# Side-chain replacements in a nanobody directed at a bacterial cupin

The nanobody covered a largely hydrophobic surface formed by the strands of a bacterial cupin domain-containing protein, with charged residues at its margins. All structures and binding outcomes described here were predicted computationally, not measured.

Target sequence: MEDIIHASTIRIERIISKGHSSPDIGWYDQDENEWVMIVDGKATLEFEDGSKRELSTGDYINIPAHLKHKVLWTDPNQITIWLAIFYRY

Starting nanobody, numbered sequentially: EVQLVESGGGVVQPGGSLRLSCAASGSTFSVIFMAWYRQAPGKQRELVALIYGDGVIYSADSVKGRFTISRVNAKDTVYLQMNSLRPEDTALYYCYMFPNVDDDFHHYWGQGTLVTVSS

Predicted structure:
Amino acid sequence: MEDIIHASTIRIERIISKGHSSPDIGWYDQDENEWVMIVDGKATLEFEDGSKRELSTGDYINIPAHLKHKVLWTDPNQITIWLAIFYRY
Amino acid sequence: EVQLVESGGGVVQPGGSLRLSCAASGSTFSVIFMAWYRQAPGKQRELVALIYGDGVIYSADSVKGRFTISRVNAKDTVYLQMNSLRPEDTALYYCYMFPNVDDDFHHYWGQGTLVTVSS
């Protein structure tokens, strides 16, 4: 695998949560694509269409730009560590 | 492409020590993070310790003070020093690496090395 600069911007966030959930009102709706991994822990994402995705340690998902989503639940009994990579083409 | 090879697992008595090694091949030394995970029979995989590319370290509460992750001289080797081992540390230990961002977000798991703590 080689280093390739094919995205115009890349931003990396290390996120820690424990029992956190998104506010009842509103959705994340961002201009960037987001690749996100549960480094350790458990969480459930909810999408605007009502679908849900459960994620646990080692799981990941790519969320296209402007796909509205929220964190429905994170495990209140442990710290959840996320790695999020925000990128644009 | 990266290959991860773990070594150092084995059978040890409670209170003993082991040092796990994970050698990465094909890497350029640029990493987002490297980590050790473990999975005991019938349990979910859990993080033991991680080290980010900037040197920030996290260790699970269950091993804090007993296990130390390290990466030597920006090499493609990561270690897990395990001291004061307990029977509940028995598991298959996996090395993990997220080397750098690419088109497909390649990330890699080792094959695992077994650690058994029993008298």

Binder I32 and F33 in CDR1 lay against a patch comprising target I12, M37, V39 and L83. CDR2 reached target R14 and I81, CDR3 covered W35, Y60, I85 and Y87, and the framework met V39, D40 and T57. Each design was built on, and compared with, the best so far, termed the baseline. All replacements were in the binder.

## L50I, Y52R and F105G

In CDR2, L50 grazed target V39 and I81 while Y52 rested on R14; in CDR3, F105 packed against target W35, I85 and Y87. Replacing all three was strongly disfavored by the calculation, and no reliable pose emerged. Losing the phenyl ring and placing arginine beside arginine were both plausible causes.

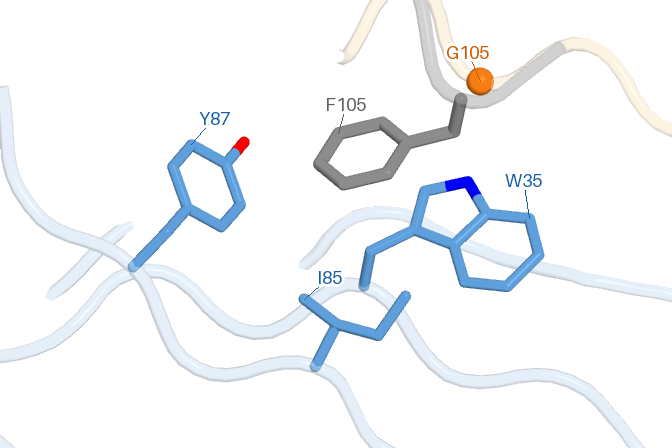
F105G overlaid on the earlier pose, with the old side chain gray, the replacement orange, and target W35, I85 and Y87 blue. In every panel, a dashed line is a polar contact in that particular model; the description keeps to bonds found in a majority of the models.

## G53S, N100L and H107A

Neither G53 in CDR2 nor N100 in CDR3 touched the target consistently, whereas H107 lay against target Y60. The combination was predicted to be severely damaging. Alanine probably gave up the tyrosine contact, but without a dependable model no single replacement could be blamed.

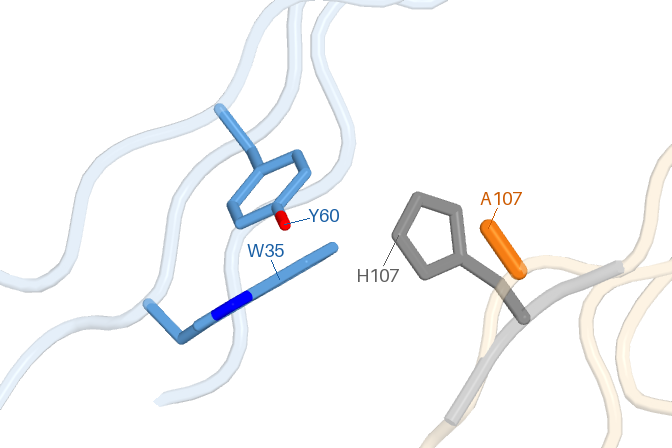
H107A overlaid on the earlier pose, beside target W35 and Y60.

## D103H

D103 in CDR3 only brushed target I4. Histidine here was expected to give a much weaker binder, with no well-defined placement. So faint a contact did not explain the loss; aspartate may have helped shape the loop.

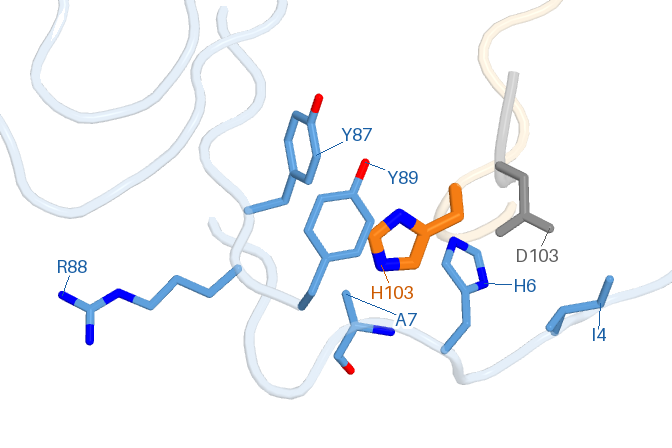
D103H overlaid on the earlier pose, near target I4, H6, A7 and Y87.

## D54S

D54 in CDR2 formed a salt bridge with target R14. With serine, the modelled interface deteriorated sharply and the pose became uncertain. Serine is short and neutral, so this isolated replacement suggested that the charge pair was an important anchor.

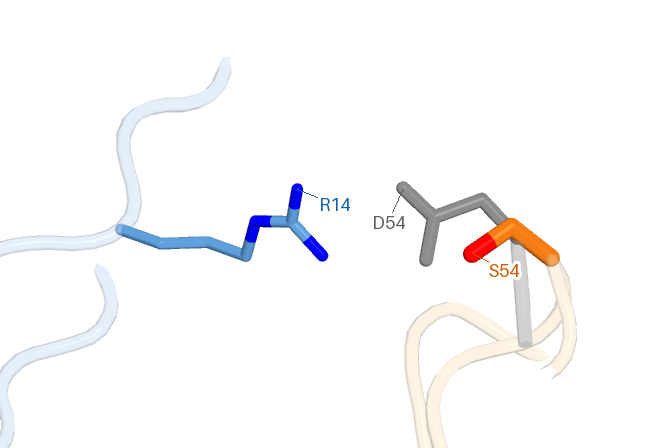
D54S overlaid on the earlier pose, opposite target R14.

## F33L, F98I and F105M

F33 covered target M37, V39 and L83, while the CDR3 rings F98 and F105 shared target W35 and I85. This design ranked far worse and could not be positioned reliably. All three remained hydrophobic, suggesting that size and shape also mattered.

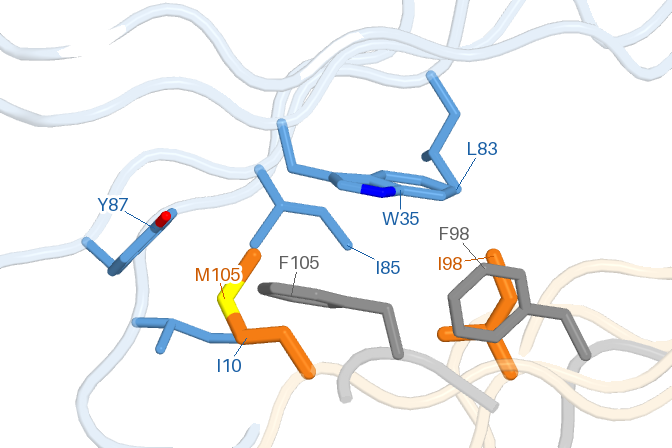
F105M and F98I with target I10, W35, L83, I85 and Y87.

## Y52W, F98L and D104E

Y52 lay on target R14, F98 touched target W35, L83 and I85, and D104 in CDR3 had no steady partner. Together, the replacements were predicted to be advantageous, and the design became the baseline.

W52 reached target I81 and L83 as well as R14, while L98 retained only L83. E104 packed against target I4 and H6 and hydrogen-bonded to H6. Binder D103 and F105 gained backbone-to-backbone hydrogen bonds with target A7 and I5, respectively, and binder H106 met I4. Binder L47 lost its hydrogen bond to target D40, and V101 its contact with I85. The strand-like pairing of CDR3 probably outweighed these losses, although no replacement could be credited individually.

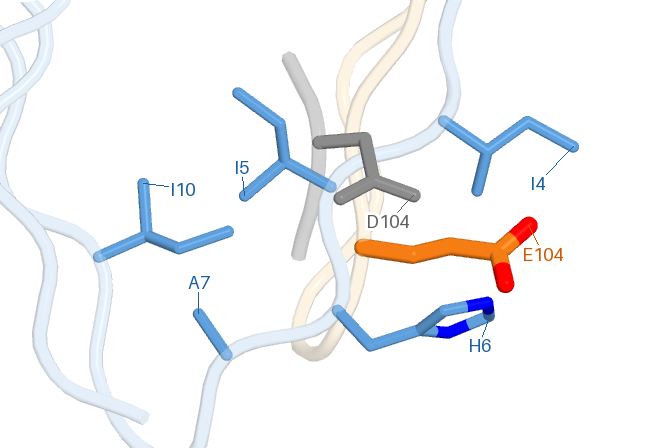
D104E beside target I4, I5, H6 and A7, with the old binder overlaid on the new pose.

## H106K

H106 in CDR3 packed against target I4. Lysine was predicted to be tolerated without gain and was not retained. It preserved the contact, presumably through its aliphatic stem, but its charge brought no evident benefit near target E2 and D3.

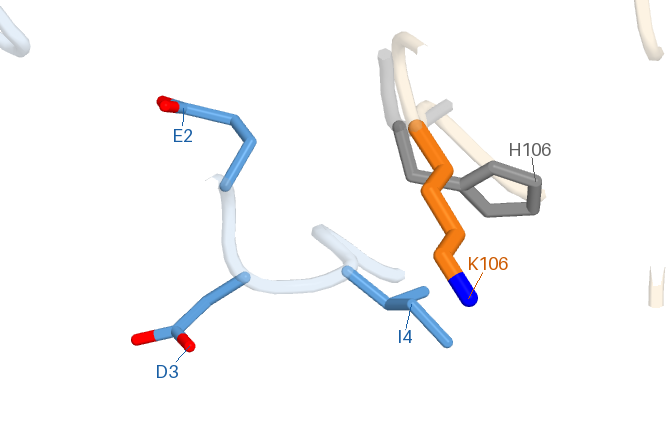
H106K beside target E2, D3 and I4.

## L50I, Y96N and H107K

L50 lightly touched target V39, Y96 at the base of CDR3 lay on target M37, and H107 now contacted target W35 and Y60. The calculation heavily disfavored this design and left its orientation unresolved. Exchanging rings for a small amide and a charged chain may have uncovered hydrophobic surface.

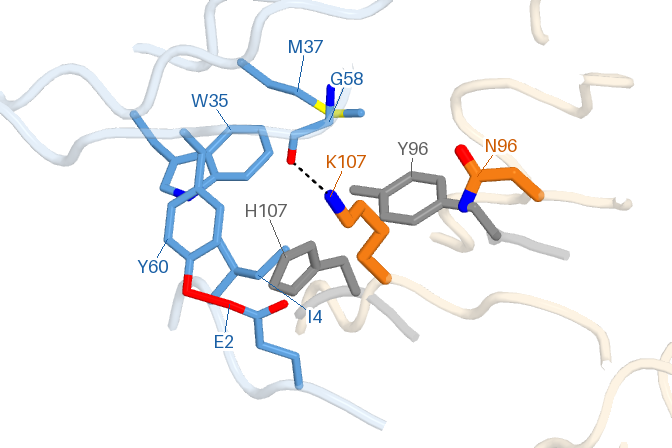
H107K and Y96N near target W35, M37 and Y60.

## F33M

F33 in CDR1 spanned target M37, V39 and L83. With methionine the design ranked about the same, and phenylalanine stayed. M33 kept only V39, and binder W52 lost target I81. The contacts did not explain the unchanged outcome, but a ring appeared dispensable here.

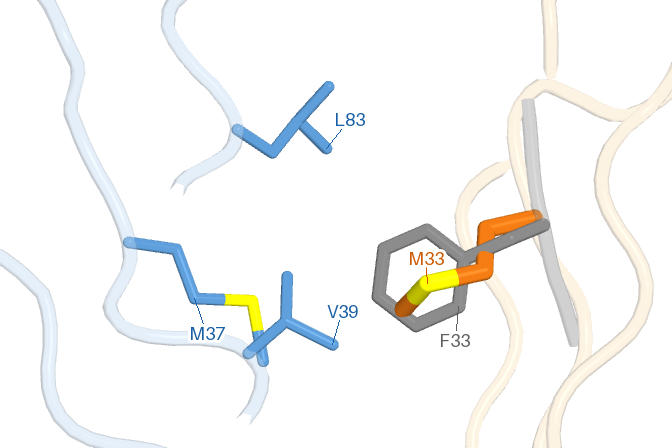
F33M with target M37, V39 and L83.

## F33L, E104D and H107A

F33 occupied the patch around target V39, E104 engaged target I4 and H6, and H107 met target W35 and Y60. Shrinking all three was expected to give a far weaker binder, and no credible pose was found. Aspartate may have fallen short of H6, although the accompanying replacements prevented a clean test.

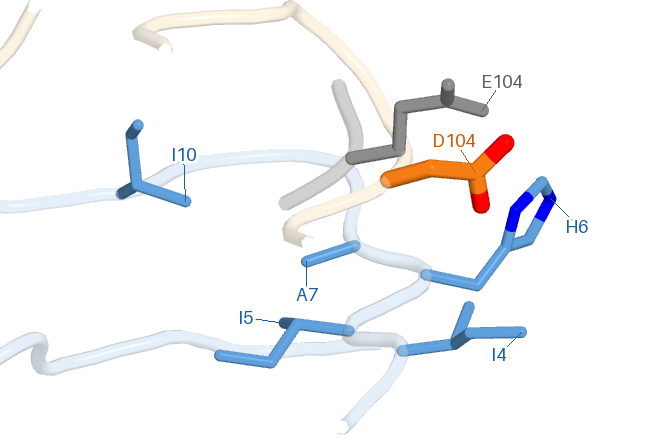
E104D beside target I4, I5, H6 and A7.

## D54L, Y58V and D103E

In CDR2, D54 paired with target R14 and Y58 packed on target I81; the D103 backbone bonded to target A7. The design ranked far below the baseline, with no settled binding mode. Given the D54S result, removing the salt bridge could have been sufficient.

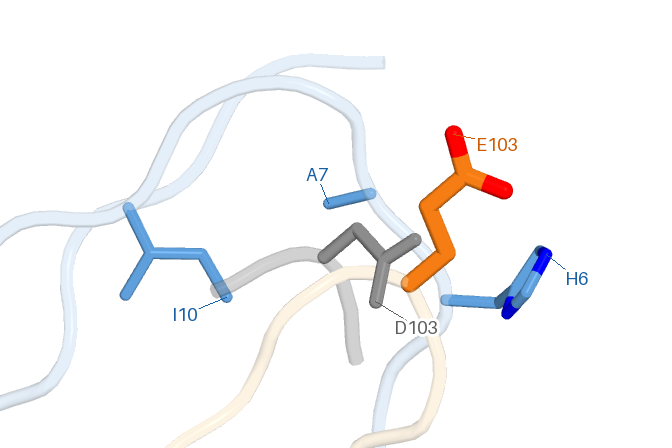
D103E beside target H6, A7 and I10.

## H107Q

H107 lay against target W35 and Y60. With glutamine the modelled interface improved, establishing a new baseline. Q107 preserved both contacts, and neighboring H106 gained hydrogen bonds to the backbone of target E2 and D3, while framework R45 lost one to the T57 backbone. The flexible, neutral amide may have let CDR3 settle closer to the target's N-terminus.

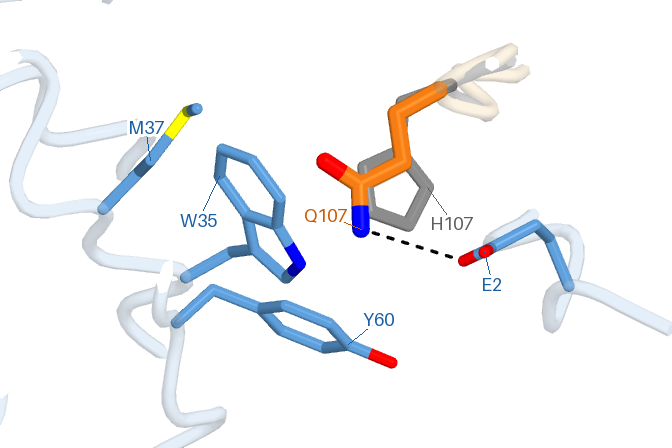
H107Q with target E2, W35, M37 and Y60.

## N100L

N100 in CDR3 now skimmed target I12. Leucine was favored by the calculation and carried forward. L100 packed against target I10, binder I32 gained target I85, and binder R45 recovered its bond to T57, although E104 lost target I4. A nonpolar side chain probably suited this isoleucine-rich surface better than an amide. Its earlier poor showing could thus have reflected the accompanying replacements or the different baseline.

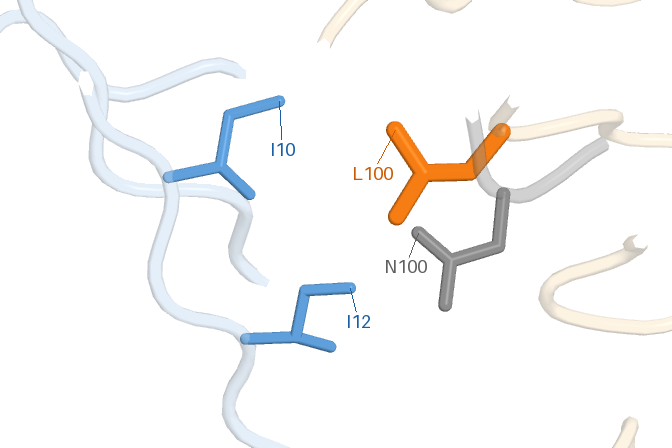
N100L beside target I10 and I12.

## D54F, L98V and D103E

D54 held target R14, L98 now touched target W35, and D103 paired with the target A7 backbone. These replacements were predicted to be highly damaging, and the complex could not be modelled with confidence. Loss of the charge at position 54 was again a likely contributor, obscuring any effect of valine or glutamate.

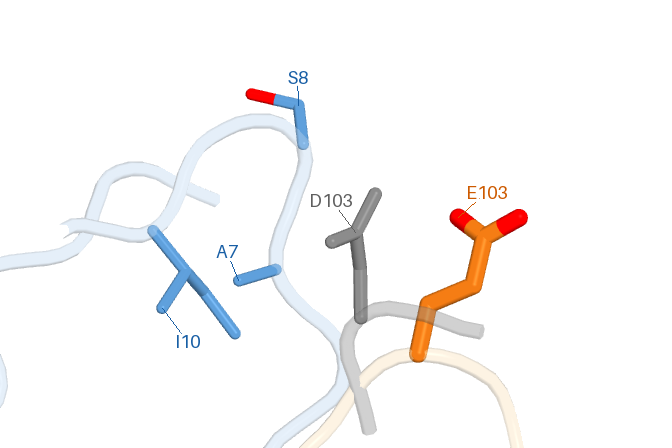
D103E overlaid on the earlier pose, near target A7, S8 and I10.

## W52V, D54W and E104Y

W52 packed against target R14 and L83, D54 paired with R14, and E104 hydrogen-bonded to target H6. A much weaker binder was predicted, with no trustworthy pose. Tryptophan at 54 apparently could not compensate for the combined removal of the neighboring ring and both carboxylates.

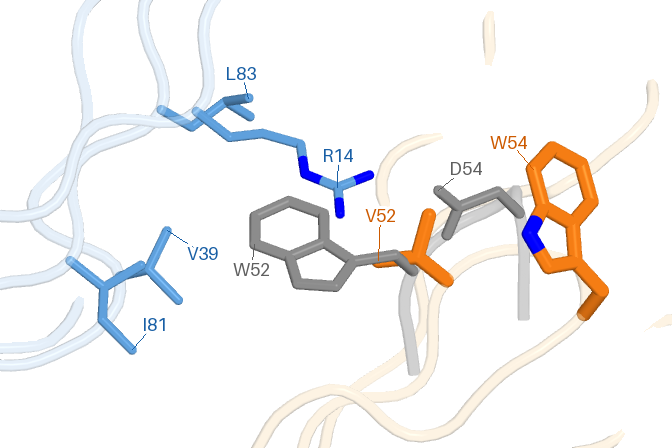
W52V and D54W overlaid on the earlier pose, near target R14, V39, I81 and L83.

## D103I, E104M and Q107S

D103 bonded to the target A7 backbone, E104 to target H6, and Q107 to target E2 while also packing on W35 and Y60. The design ranked worse. I103 kept the backbone bond and packed against target A7, S8 and I10, while M104 touched I4 and H6 without hydrogen bonding. S107 scarcely reached W35, and binder I32 and L100 lost target I85 and I10, respectively. The added hydrophobic contacts apparently failed to offset these losses.

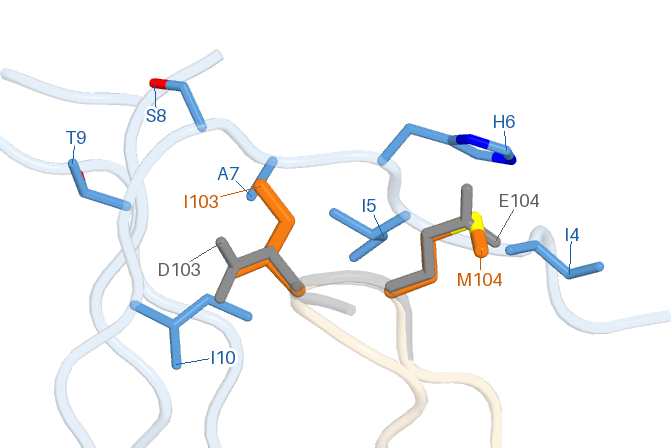
D103I and E104M alongside target residues I4 through I10.

## H106G

H106 hydrogen-bonded to the backbone of target E2 and D3 and packed on E2 and I4. Glycine left the predicted binding essentially unchanged, and histidine was kept. G106 only grazed D3 and I4, but binder E104 regained I4 and Y108 reached target M1. These contacts may have compensated, or the histidine's bonds may have contributed little.

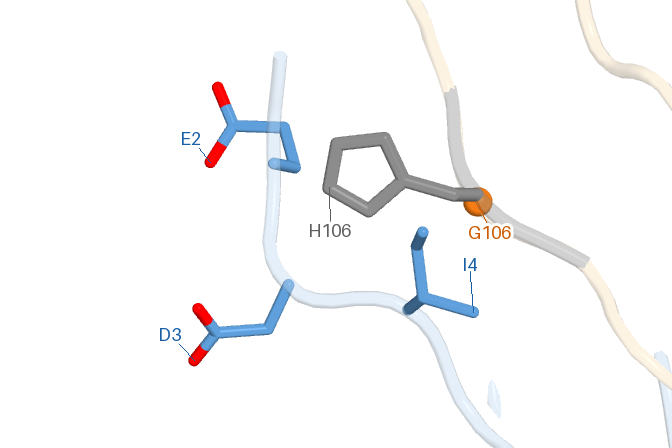
H106G beside target E2, D3 and I4.

## I32F, W52D and D103M

I32 fitted against target I12, L83 and I85, W52 covered target R14 and L83, and D103 bonded to the A7 backbone. The modelled interface deteriorated severely, leaving no convincing pose. Phenylalanine may have crowded the CDR1 site, and aspartate, though complementary to R14, would have covered L83 poorly.

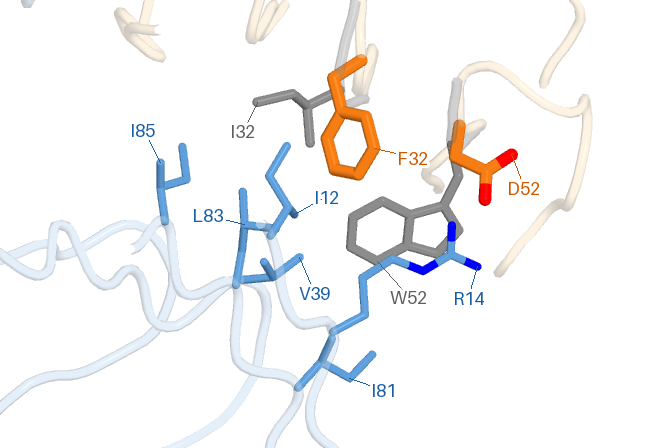
I32F and W52D overlaid on the earlier pose, near target I12, R14, L83 and I85.

## F105M

F105 packed against target I5, I10, W35, I85 and Y87, with a backbone bond to I5. Methionine was disfavored by the calculation. M105 preserved the bond but lost I10 and Y87; binder I32 also lost target I85, and H106 disengaged from target E2. A broad, rigid ring probably filled this site better than a flexible chain.

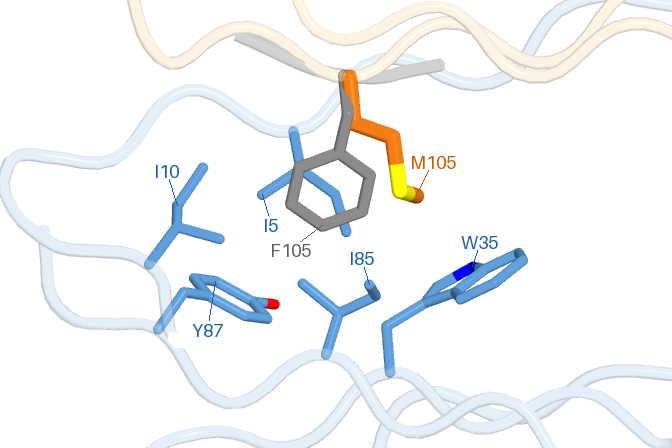
F105M among target I5, I10, W35, I85 and Y87.

## The best design and the target's preferences

The best design carried Y52W, F98L, N100L, D104E and H107Q. It ranked far better than the starting nanobody, and its interface was predicted with confidence.

Final sequence: EVQLVESGGGVVQPGGSLRLSCAASGSTFSVIFMAWYRQAPGKQRELVALIWGDGVIYSADSVKGRFTISRVNAKDTVYLQMNSLRPEDTALYYCYMLPLVDDEFHQYWGQGTLVTVSS

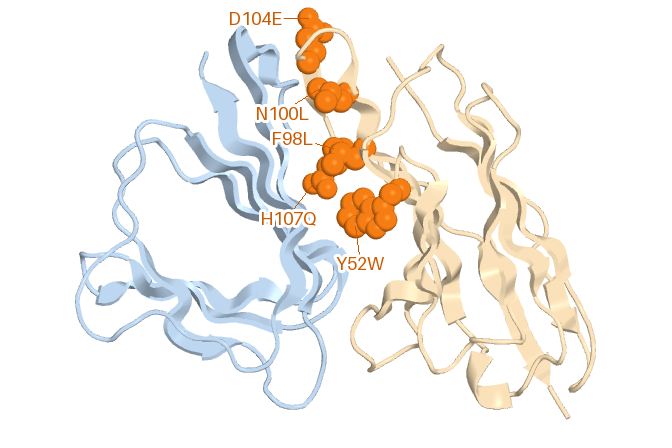
The final complex, with the target pale blue, the binder pale orange and the replaced side chains as orange spheres.

The predictions favored a hydrophobic center with polar anchors at its edges. Single replacements supported aspartate at binder position 54 opposite target R14, phenylalanine at 105 in the site around W35 and Y87, leucine at 100 against I10, and glutamine at 107 beside W35 and Y60. W52, L98 and E104 were supported only as a group, which came with backbone pairing between CDR3 and target I5 and A7. Binder I32, Y58 and Y96 supplied further packing but were never varied alone. Position 33 accepted methionine, and 106 accepted lysine or glycine.

The calculations argued against removing the charge at 54 or the ring at 105, and against histidine at 103, where no design lacking aspartate matched its baseline. Designs with alanine, serine or lysine at 107, or with a small or positively charged residue at 52, were also disfavored, though always in combination with other replacements.